User: The target is L-2-amino-thiazoline-4-carboxylic acid hydrolase from Bacteroidota: MAASPAAYQKGEPATRQFNVSNNCAVSCVPCVVRFRKYFHQCIHQTYPSQAAGWLAAIDAQFVEIQPDVAFAPHSKNPIDRRLTVAAYFLATISVLNNVALPYPEIRKLILQIAEELVRPKNSFQQLLKKLPVRLLDSWIGRALIRQLAKRVKETAHVSGFAARIITDKEETFGLGYGVDILECGICKLYTKHRLSEFTSLLCEVDHITSALAGLTLKRKGTIALGANLCDFRFERTR

The starting design is an 81-residue minibinder: MKEKLIDLLFEILKVIIKQEFDGDGVDDDEFEKVMKKFLSLLFYAKSNGFKLTKEDKKIIEKRFEKLVEKFFDDYVKEVAQ

Predicted starting complex, target first:
């Protein structure tokens, strides 16, 4: 027993809990450090006795998933860049599911993490969340929408997104901005890993982010729940 | 002086664009710092009577369109590093 604790402390479990494996040319953990801290915070807070082991398993699982989204950071389609954080959510869900955490508890934790990820920390940050909507009718917004529409139109990678930007004022509640997701890279990723029943949790976050921007999300369906497309429409809340 | 202020504006706009389209969770605290610098630049310009002509605004808009185009192209390379 005494020799076993020393071997464990020196060797493999502690080293691998917070770092990628020896084989990982990927600095996956370092490259995800900006959002990973919110997973650590929420899991330590909610499951303090399991957190170290679960977080190590999550990092290990992310290393296994990461090749499927390796294209995302350098994709010509900017929506694909969201796949890195979606893969870390998938790794988290996979670990929680494997330890038989019930679906409602997985959902609660995932949404808590997602909310913490996007939550403004002060009133100035709150104001900044509303800035993009205030710029939509400006020449700044038009330039961004034009470039975004060109780049999201087709998949840049077979496992990625395709989307159509909607600028018709009548169709968009007067906002001049809406999105039809025609192919969802998150759905493709989660289906590949046989966890598609959890995909809609990521879709629920869209209501939170919309509300922070001063918008009410008006979406009739999502691909995750069987629709042909995700029809993002937004109505100004005030 | 005018060109220096315009160059600073475009450096700040690059960070704003990165915040809105970066999927890896750019820190809101860093974005707040950049936005405070942006507001300080705007206040400085207003306090010193800096005015843009209609032609200046057209040049800025065209430059911004090219910045956005280049940002998406360069961002792909930069993030992959």
């Amino acid at each position: 027993m005494a020799a076993s604790p020393a071997a464990y402390q020196k060797g493999e479990p502690a080293t691998r809990q917070f770092n990628v494996s020896n084989n990982c040319a990927v600095s996956c953990v370092p490259c995800v450090v900006r959002f990973r801290k919110y997973f650590h915070q929420c899991i330590h807070q909610t499951y303090p006795s399991q957190a170290a082991g679960w977080l190590a398993a999550i990092d290990a699982q992310f290393v296994e998933i990461q090749p499927d989204v390796a294209f995302a950071p350098h994709s010509k389609n900017p929506i694909d860049r969201r796949l890195t954080v979606a893969a870390y959510f998938l790794a988290t869900i996979s670990v929680l599911n494997n330890v038989a955490l019930p679906y409602p508890e997985i959902r609660k934790l995932i949404l808590q993490i997602a909310e913490e990820l996007v939550r403004p920390k002060n009133s100035f940050q709150q104001l900044l969340k509303k800035l993009p909507v205030r710029l939509l009718d400006s020449w700044i917004g038009r330039a961004l929408i034009r470039q975004l529409a060109k780049r999201v139109k087709e998949t840049a990678h077979v496992s990625g997104f395709a989307a159509r930007i909607i600028t018709d004022k009548e169709e968009t509640f007067g906002l001049g901005y809406g999105v039809d997701i025609l192919e969802c890279g998150i759905c493709k990723l989660y289906t590949k890993h046989r966890l598609s029943e959890f995909t809609s949790l990521l879709c629920e976050v869209d209501h939170i982010t919309s509300a922070l921007a001063g918008l009410t999300l008006k979406r009739k369906g999502t691909i995750a729940l069987g629709a042909n497309l995700c029809d993002f429409r937004f109505e100004r809340t005030r | 002086m005018k060109e220096k202020l315009i160059d600073l504006l475009f450096e700040i706009l690059k960070v704003i664009i990165k915040q809105e389209f970066d999927g890896d969770g750019v820190d809101d605290d860093e974005f707040e710092k950049v936005m405070k610098k942006f507001l300080s630049l705007l206040f400085y310009a207003k306090s010193n009577g800096f005015k843009l002509t209609k032609e200046d605004k057209k040049i800025i808009e065209k430059r911004f369109e090219k910045l956005v185009e280049k940002f998406f192209d360069d961002y792909v390379k930069e993030v992959a590093q």

How does it sit?

Reply: All structures and outcomes here are model predictions, untested by experiment. The binder has three helices. In the first, Ile17 and Phe21 rest on target Leu144 and Leu148. The following loop forms salt bridges with target Arg34 and Lys129. The second helix covers target Phe124, Gln125 and Leu128, and the third runs along target Trp139 to Arg151.

User: The first trial makes V26Q and V79A. These loop valines respectively graze target Arg34 and rest on target Pro73. Does the pair make a weaker binder?

Reply: No, a stronger one by prediction, and it becomes the parent sequence. Gln26 packs against target Arg34, Phe35 and Tyr38, with a backbone hydrogen bond to Arg34, while Ala79 makes only glancing contact. Glutamine's reach probably helps, though neither substitution is tested alone.

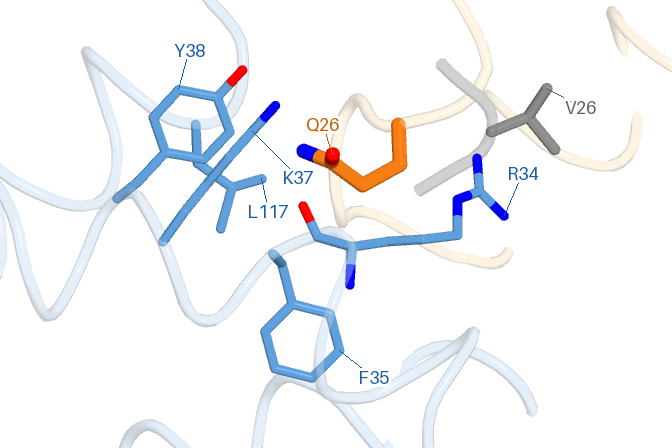
V26Q beside target Arg34, Phe35 and Tyr38, with the old side chain gray, the new one orange and target residues blue. In every panel, a dashed line is a polar contact in that particular model; the text counts only contacts that most of the models share.

User: Next are E61R, F64V and V68I in helix 3. Glu61 hydrogen-bonds to target Trp139, Phe64 covers target Trp139, Ile140 and Ala143, and Val68 meets target Gln147. Is this a downgrade?

Reply: No, a predicted upgrade, and all three carry forward. Arg61 and Val64 lie against target Trp139, and Ile68 reaches target Ala143, Leu144 and Gln147. Moving bulk from position 64 to 68 may seat the helix better, outweighing a lost salt bridge and Arg61's proximity to the like-charged target Arg142.

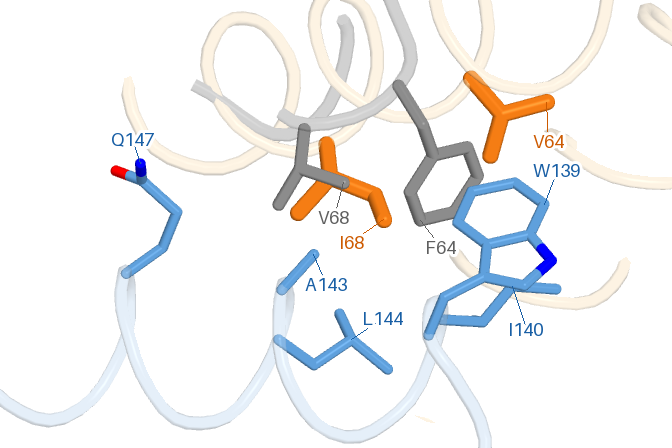
V68I and F64V with target Trp139, Ile140, Ala143, Leu144 and Gln147.

User: Now F31D, D56E, F71L and V76A. Phe31 packs against target Leu128 and Leu131, Val76 against target Lys76, and the other two lack lasting contacts. Is my colleague right that this variant binds more poorly?

Reply: No, it is predicted to bind more strongly and becomes the parent sequence. The binder shifts, Asp31 hydrogen-bonds to target Asn122 and Gln125, and helix 1 picks up target Leu128 and Leu131. Leu71 and Ala76 only brush the target, and Glu56 stays clear. Removing the ring may let helix 1 settle in, but the four substitutions share the credit.

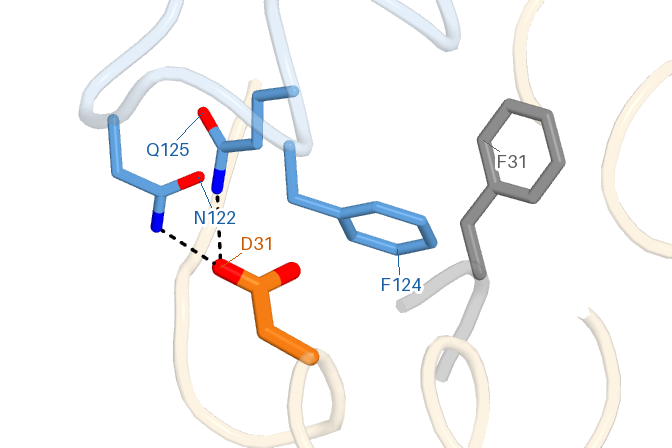
F31D near target Asn122, Phe124 and Gln125, with the old binder laid onto the new pose.

User: Take Q26R with F72A. Gln26 now lies along target Val118, Arg119, Gln125 and Lys129, with backbone bonds to Tyr38 and Leu117. Phe72 contacts target Pro78, Leu144, Gln147, Leu148 and Arg151. Does this weaken or strengthen binding?

Reply: It greatly weakens predicted binding, so the parent sequence stays. The binder moves, Arg26 has no stable partner, and Ala72 keeps only target Arg151. Alanine probably leaves the ring's space empty, and arginine may be unwelcome among the target's positive charges.

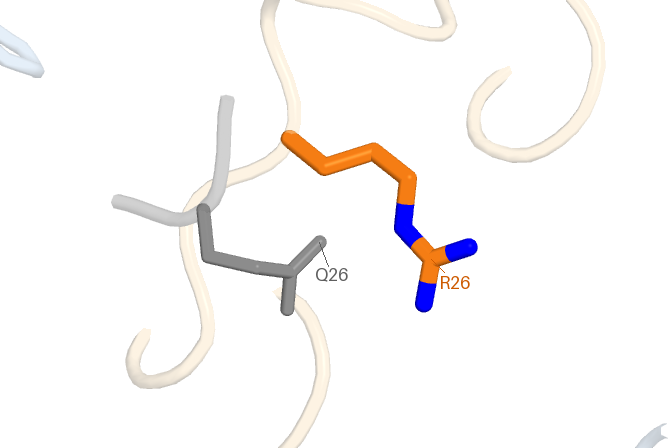
Q26R, with the old binder laid onto the new pose and no target residue close enough to draw.

User: Consider D31Q and Q81M. Asp31 bonds to target Asn122 and Gln125, and the terminal Gln81 skims target Pro30, Cys31 and Arg34. Do they hurt binding?

Reply: Yes, predicted binding falls, and both are dropped. Gln31 loses those hydrogen bonds, and Met81 holds nothing. A short, negative side chain may suit position 31 better than a longer amide.

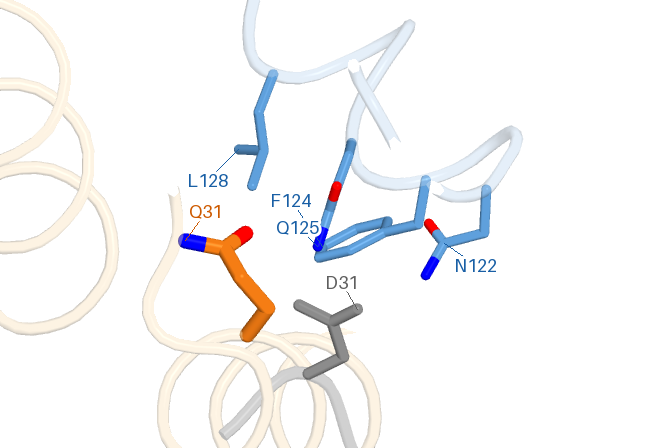
D31Q with target Asn122, Phe124, Gln125 and Leu128.

User: What of R61K and E65F? Arg61 rests on target Trp139, and Glu65 grazes target Trp139, Ala143 and Arg146. Is this a weaker binder?

Reply: Yes, weaker in the model, and it is set aside. Lys61 keeps target Trp139 and Phe65 packs on Trp139 and Ala143, but binder Asp31 loses its hydrogen bonds. The local contacts do not explain the decline, although removing an acid near target Arg146 could matter.

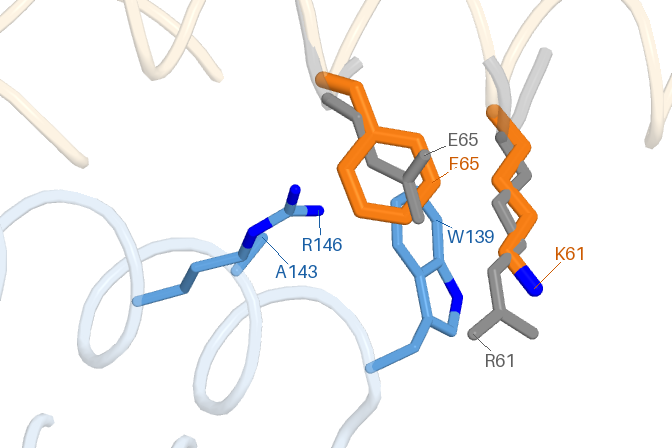
E65F and R61K with target Trp139, Ala143 and Arg146.

User: Then E69A and F72L. Glu69 touches target Gln147 and has a backbone bond to Arg151, while Phe72 spans target Pro78 and the helix around Leu148. Should this count as a downgrade?

Reply: Yes, a large predicted downgrade, so neither is kept. Ala69 retains only the backbone bond. Leu72 holds target Gln147, Leu148 and Arg151 but misses Pro78 and Leu144. Leucine is hydrophobic too, yet seems too small to replace the broad ring.

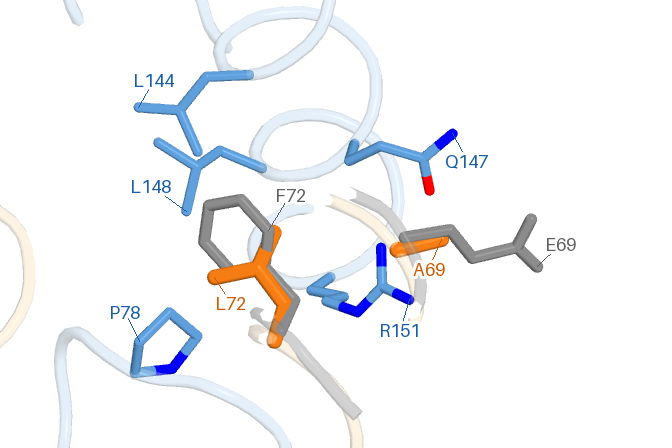
F72L and E69A with target Pro78, Leu144, Gln147, Leu148 and Arg151.

User: Another trial pairs Q26H with F72L. Gln26 lies between target Val118 and Lys129, and Phe72 reaches from target Pro78 to Arg151. My colleague expects poorer binding. Is that so?

Reply: Your colleague matches the prediction, which is much poorer, and the parent sequence stands. His26 keeps only target Gln125, and Leu72 again misses target Pro78 and Leu144. Each replacement of Phe72 so far accompanies a steep fall, suggesting an anchor, though it never changes alone.

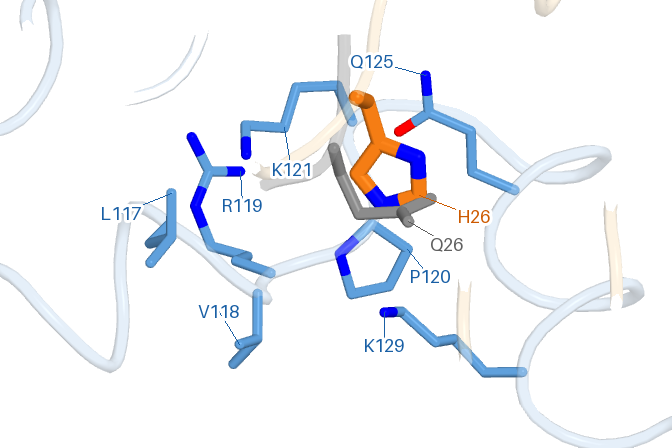
Q26H with target Leu117, Val118, Arg119, Gln125 and Lys129.

User: Now Q19M and E65Y. Gln19, in helix 1, touches target Leu128 and Lys129 and hydrogen-bonds to Leu128's backbone. Glu65 sits lightly by target Trp139, Ala143 and Arg146. Is binding weakened or strengthened?

Reply: Sharply weakened, by prediction, and both are discarded. Met19 still meets target Leu128, but its side chain cannot donate that hydrogen bond. Tyr65 packs on target Trp139 and Ala143, as phenylalanine does, so extra aromatic contact there apparently does not ensure a gain.

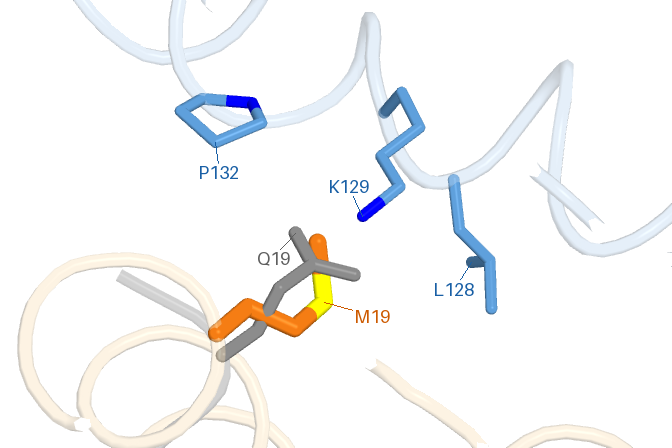
Q19M with target Leu128, Lys129 and Pro132.

User: Q26V, R61E and I68V restore starting residues. Gln26 lines the target's Val118 region, Arg61 meets target Trp139, and Ile68 meets target Ala143, Leu144 and Gln147. Does reverting hurt?

Reply: Yes, it hurts computed binding, so the parent sequence is unchanged. Glu61 and Val68 keep those packing partners, whereas Val26 has just a backbone bond to target Gln125. Lost packing at position 26 is the likeliest cause.

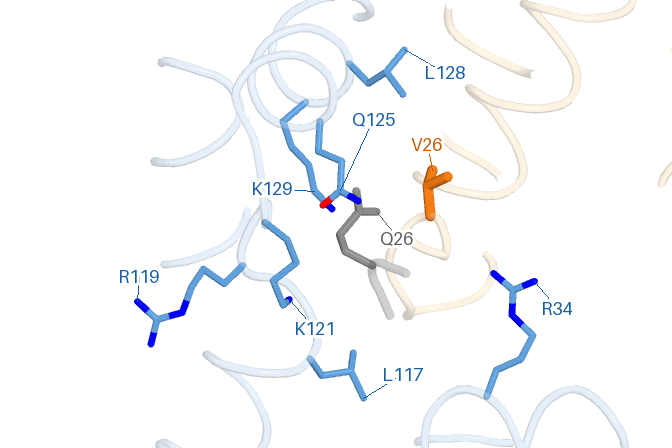
Q26V with target Arg34, Leu117, Arg119, Gln125 and Lys129.

User: Next come D24V and G25M in the loop. Asp24 forms a salt bridge with target Arg34, and Gly25 hardly reaches target Leu117. Do they make a weaker binder?

Reply: No, a stronger one in the model, and this is the new parent sequence. Val24 packs against target Arg34, Phe35 and Leu117. Met25 bonds backbone to backbone with target Leu117 and lies among Val118, Arg119, Pro120, Gln125, Leu128 and Lys129, largely where binder Gln26 sat. Binder Asp22 takes over the salt bridge. The loop probably gains hydrophobic burial while keeping its charge pairing.

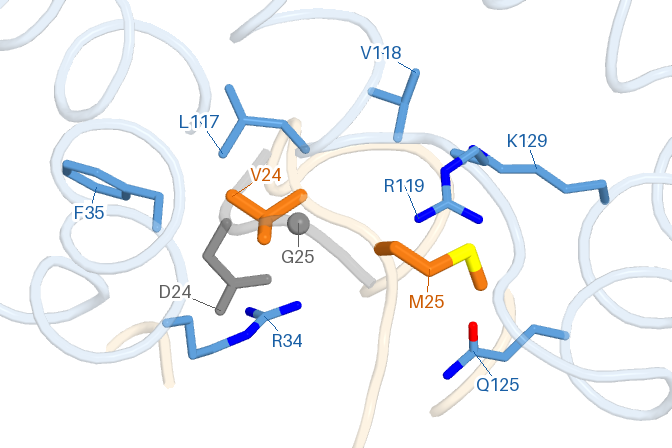
G25M and D24V with target Arg34, Phe35, Leu117, Val118, Arg119, Gln125 and Lys129.

User: How about F21L and M35K? Phe21 packs against target Pro78, Ile79 and Leu148, and Met35 against target Phe124. Is that a downgrade?

Reply: Yes, a predicted downgrade, and it is not kept. Lys35 still touches target Phe124. Leu21 meets target Pro78 and Arg81 and has a backbone bond to Arg82, but loses Ile79 and Leu148, perhaps filling this hydrophobic patch less fully.

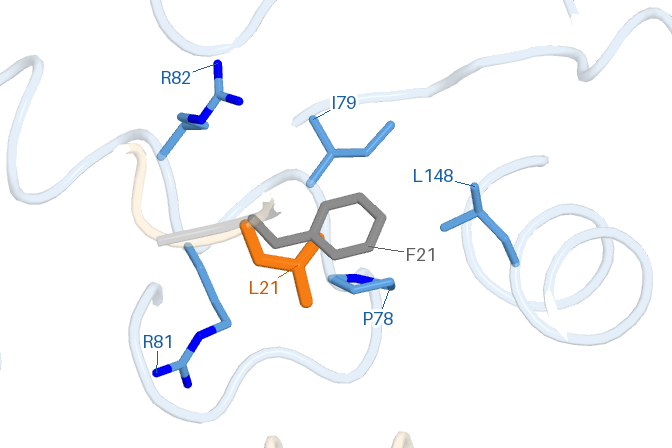
F21L with target Pro78, Ile79, Arg81, Arg82 and Leu148.

User: Now F21L comes with D74V. Phe21 has the same partners, and Asp74 has no regular target contact. Is my colleague right to expect poorer binding?

Reply: Yes, according to the prediction, so the parent sequence remains. Val74 also stays off the target, Leu21 again lacks target Ile79 and Leu148, and binder Val24 lets go of target Arg34. The smaller side chain at 21 may unsettle the adjoining loop.

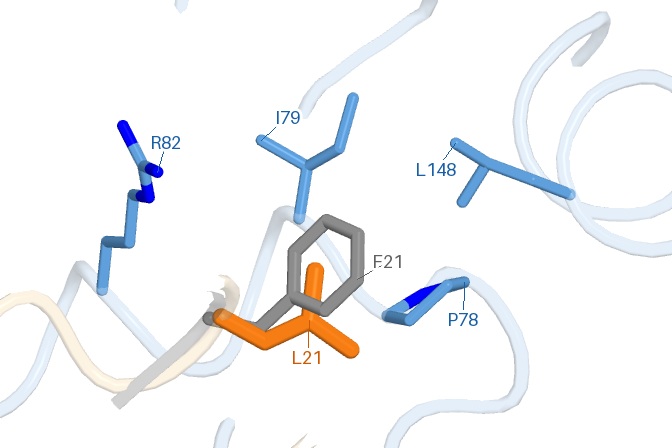
F21L with target Pro78, Ile79, Arg82 and Leu148.

User: Add Q19S and A79P to F21L and D74V. Gln19 now only brushes target Leu128 and Lys129, and Ala79 brushes target Pro30 and His74. Does the set weaken or strengthen binding?

Reply: It weakens modelled binding relative to the parent sequence and is dropped. Ser19 grazes target Lys129, Pro79 and Val74 hold nothing, and Leu21 sits as before. Binder Val24 again loses target Arg34, so the additions seem to repair nothing.

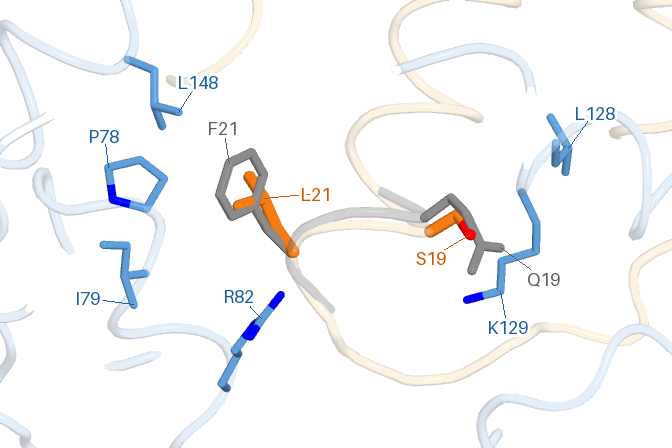
F21L and Q19S with target Pro78, Ile79, Arg82, Leu128, Lys129 and Leu148.

User: Try F21L, M35K and K70H. Phe21 covers target Pro78, Ile79 and Leu148, Met35 touches target Phe124, and Lys70 has no steady partner. Do these hurt binding?

Reply: No, predicted binding is essentially unchanged, and the parent sequence stays. Leu21 and Lys35 sit as in their earlier pairing, and helix 1 gains some contacts while losing others. His70 has no lasting contact, so it is unclear why this fares better than that pair. Leucine at 21 can evidently be tolerated.

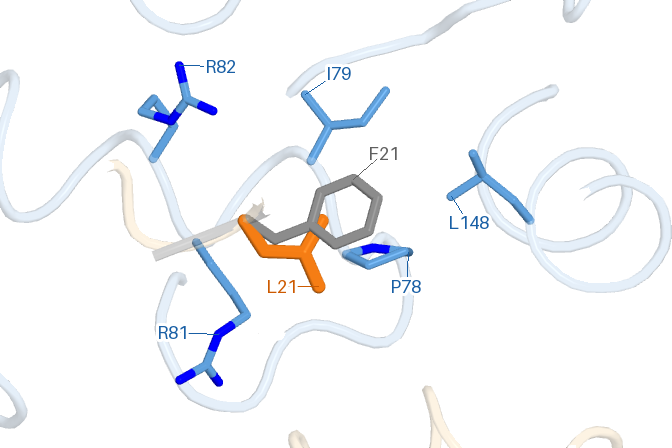
F21L with target Pro78, Ile79, Arg81, Arg82 and Leu148.

User: Consider D27R, D31K, M35L and A76H. Asp27 forms a salt bridge with target Lys37, Asp31 and Met35 now both rest on target Phe124, and Ala76 touches target Lys76. Is the result a weaker binder?

Reply: Yes, far weaker by prediction, and it is discarded. The binder shifts, with Arg27 beside target Arg34 and Arg81 and Lys31 only skimming target Leu128. Leu35 packs on target Phe124 and Leu128, and His76 on target His74. Turning two acids into bases against this positive surface probably causes repulsion.

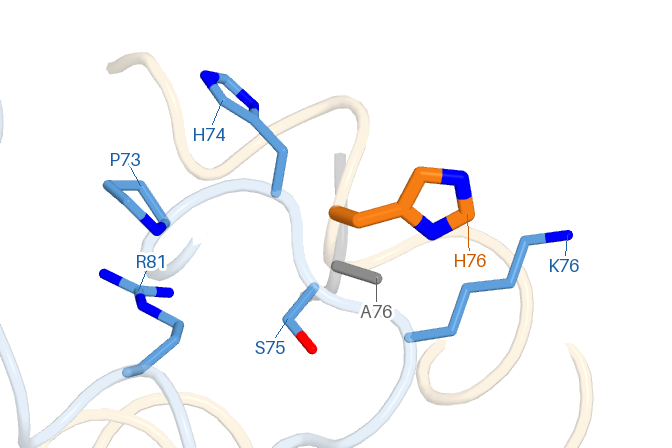
A76H with target Pro73, His74, Ser75, Lys76 and Arg81.

User: Which design is best overall, and what does this target want?

Reply: The best carries D24V, G25M, V26Q, F31D, D56E, E61R, F64V, V68I, F71L, V76A and V79A. It is predicted to bind far better than the start, with a confidently modelled interface.

Its sequence is: MKEKLIDLLFEILKVIIKQEFDGVMQDDDEDEKVMKKFLSLLFYAKSNGFKLTKEEKKIIRKRVEKLIEKLFDDYAKEAAQ

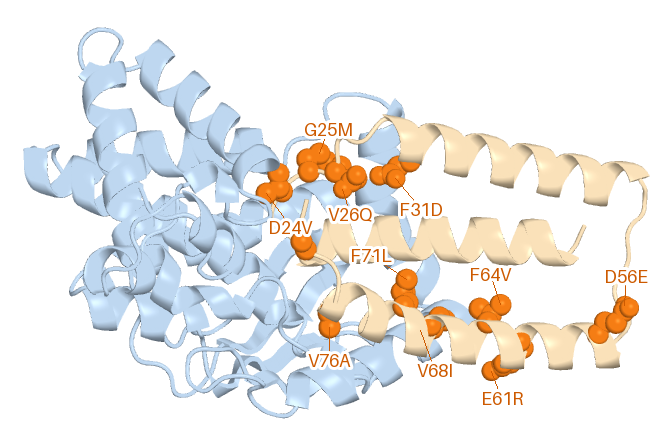
The final complex, with the target pale blue, the binder pale orange and side chains that differ from the start as orange spheres.

Substitutions come in groups, so individual roles are inferred. The predictions favor a broad aromatic ring at binder position 72, between target Pro78, Leu144 and Leu148, with isoleucine nearby at 68. They also lean toward Phe21 over target Pro78, Ile79 and Leu148.

In the binder's loop, they favor a compact hydrophobic residue at 24 against target Phe35 and Leu117, a long one at 25 reaching target Val118 and Leu128, and glutamine at 26, which ends up hydrogen-bonded to target Arg34. Acids at binder positions 22, 27 and 73 complement target Arg34, Lys37 and Arg151, and aspartate is preferred at 31.

The predictions argue against shrinking the binder's Phe72, placing aromatic rings at 65, and introducing positive charges at 26, 27 or 31.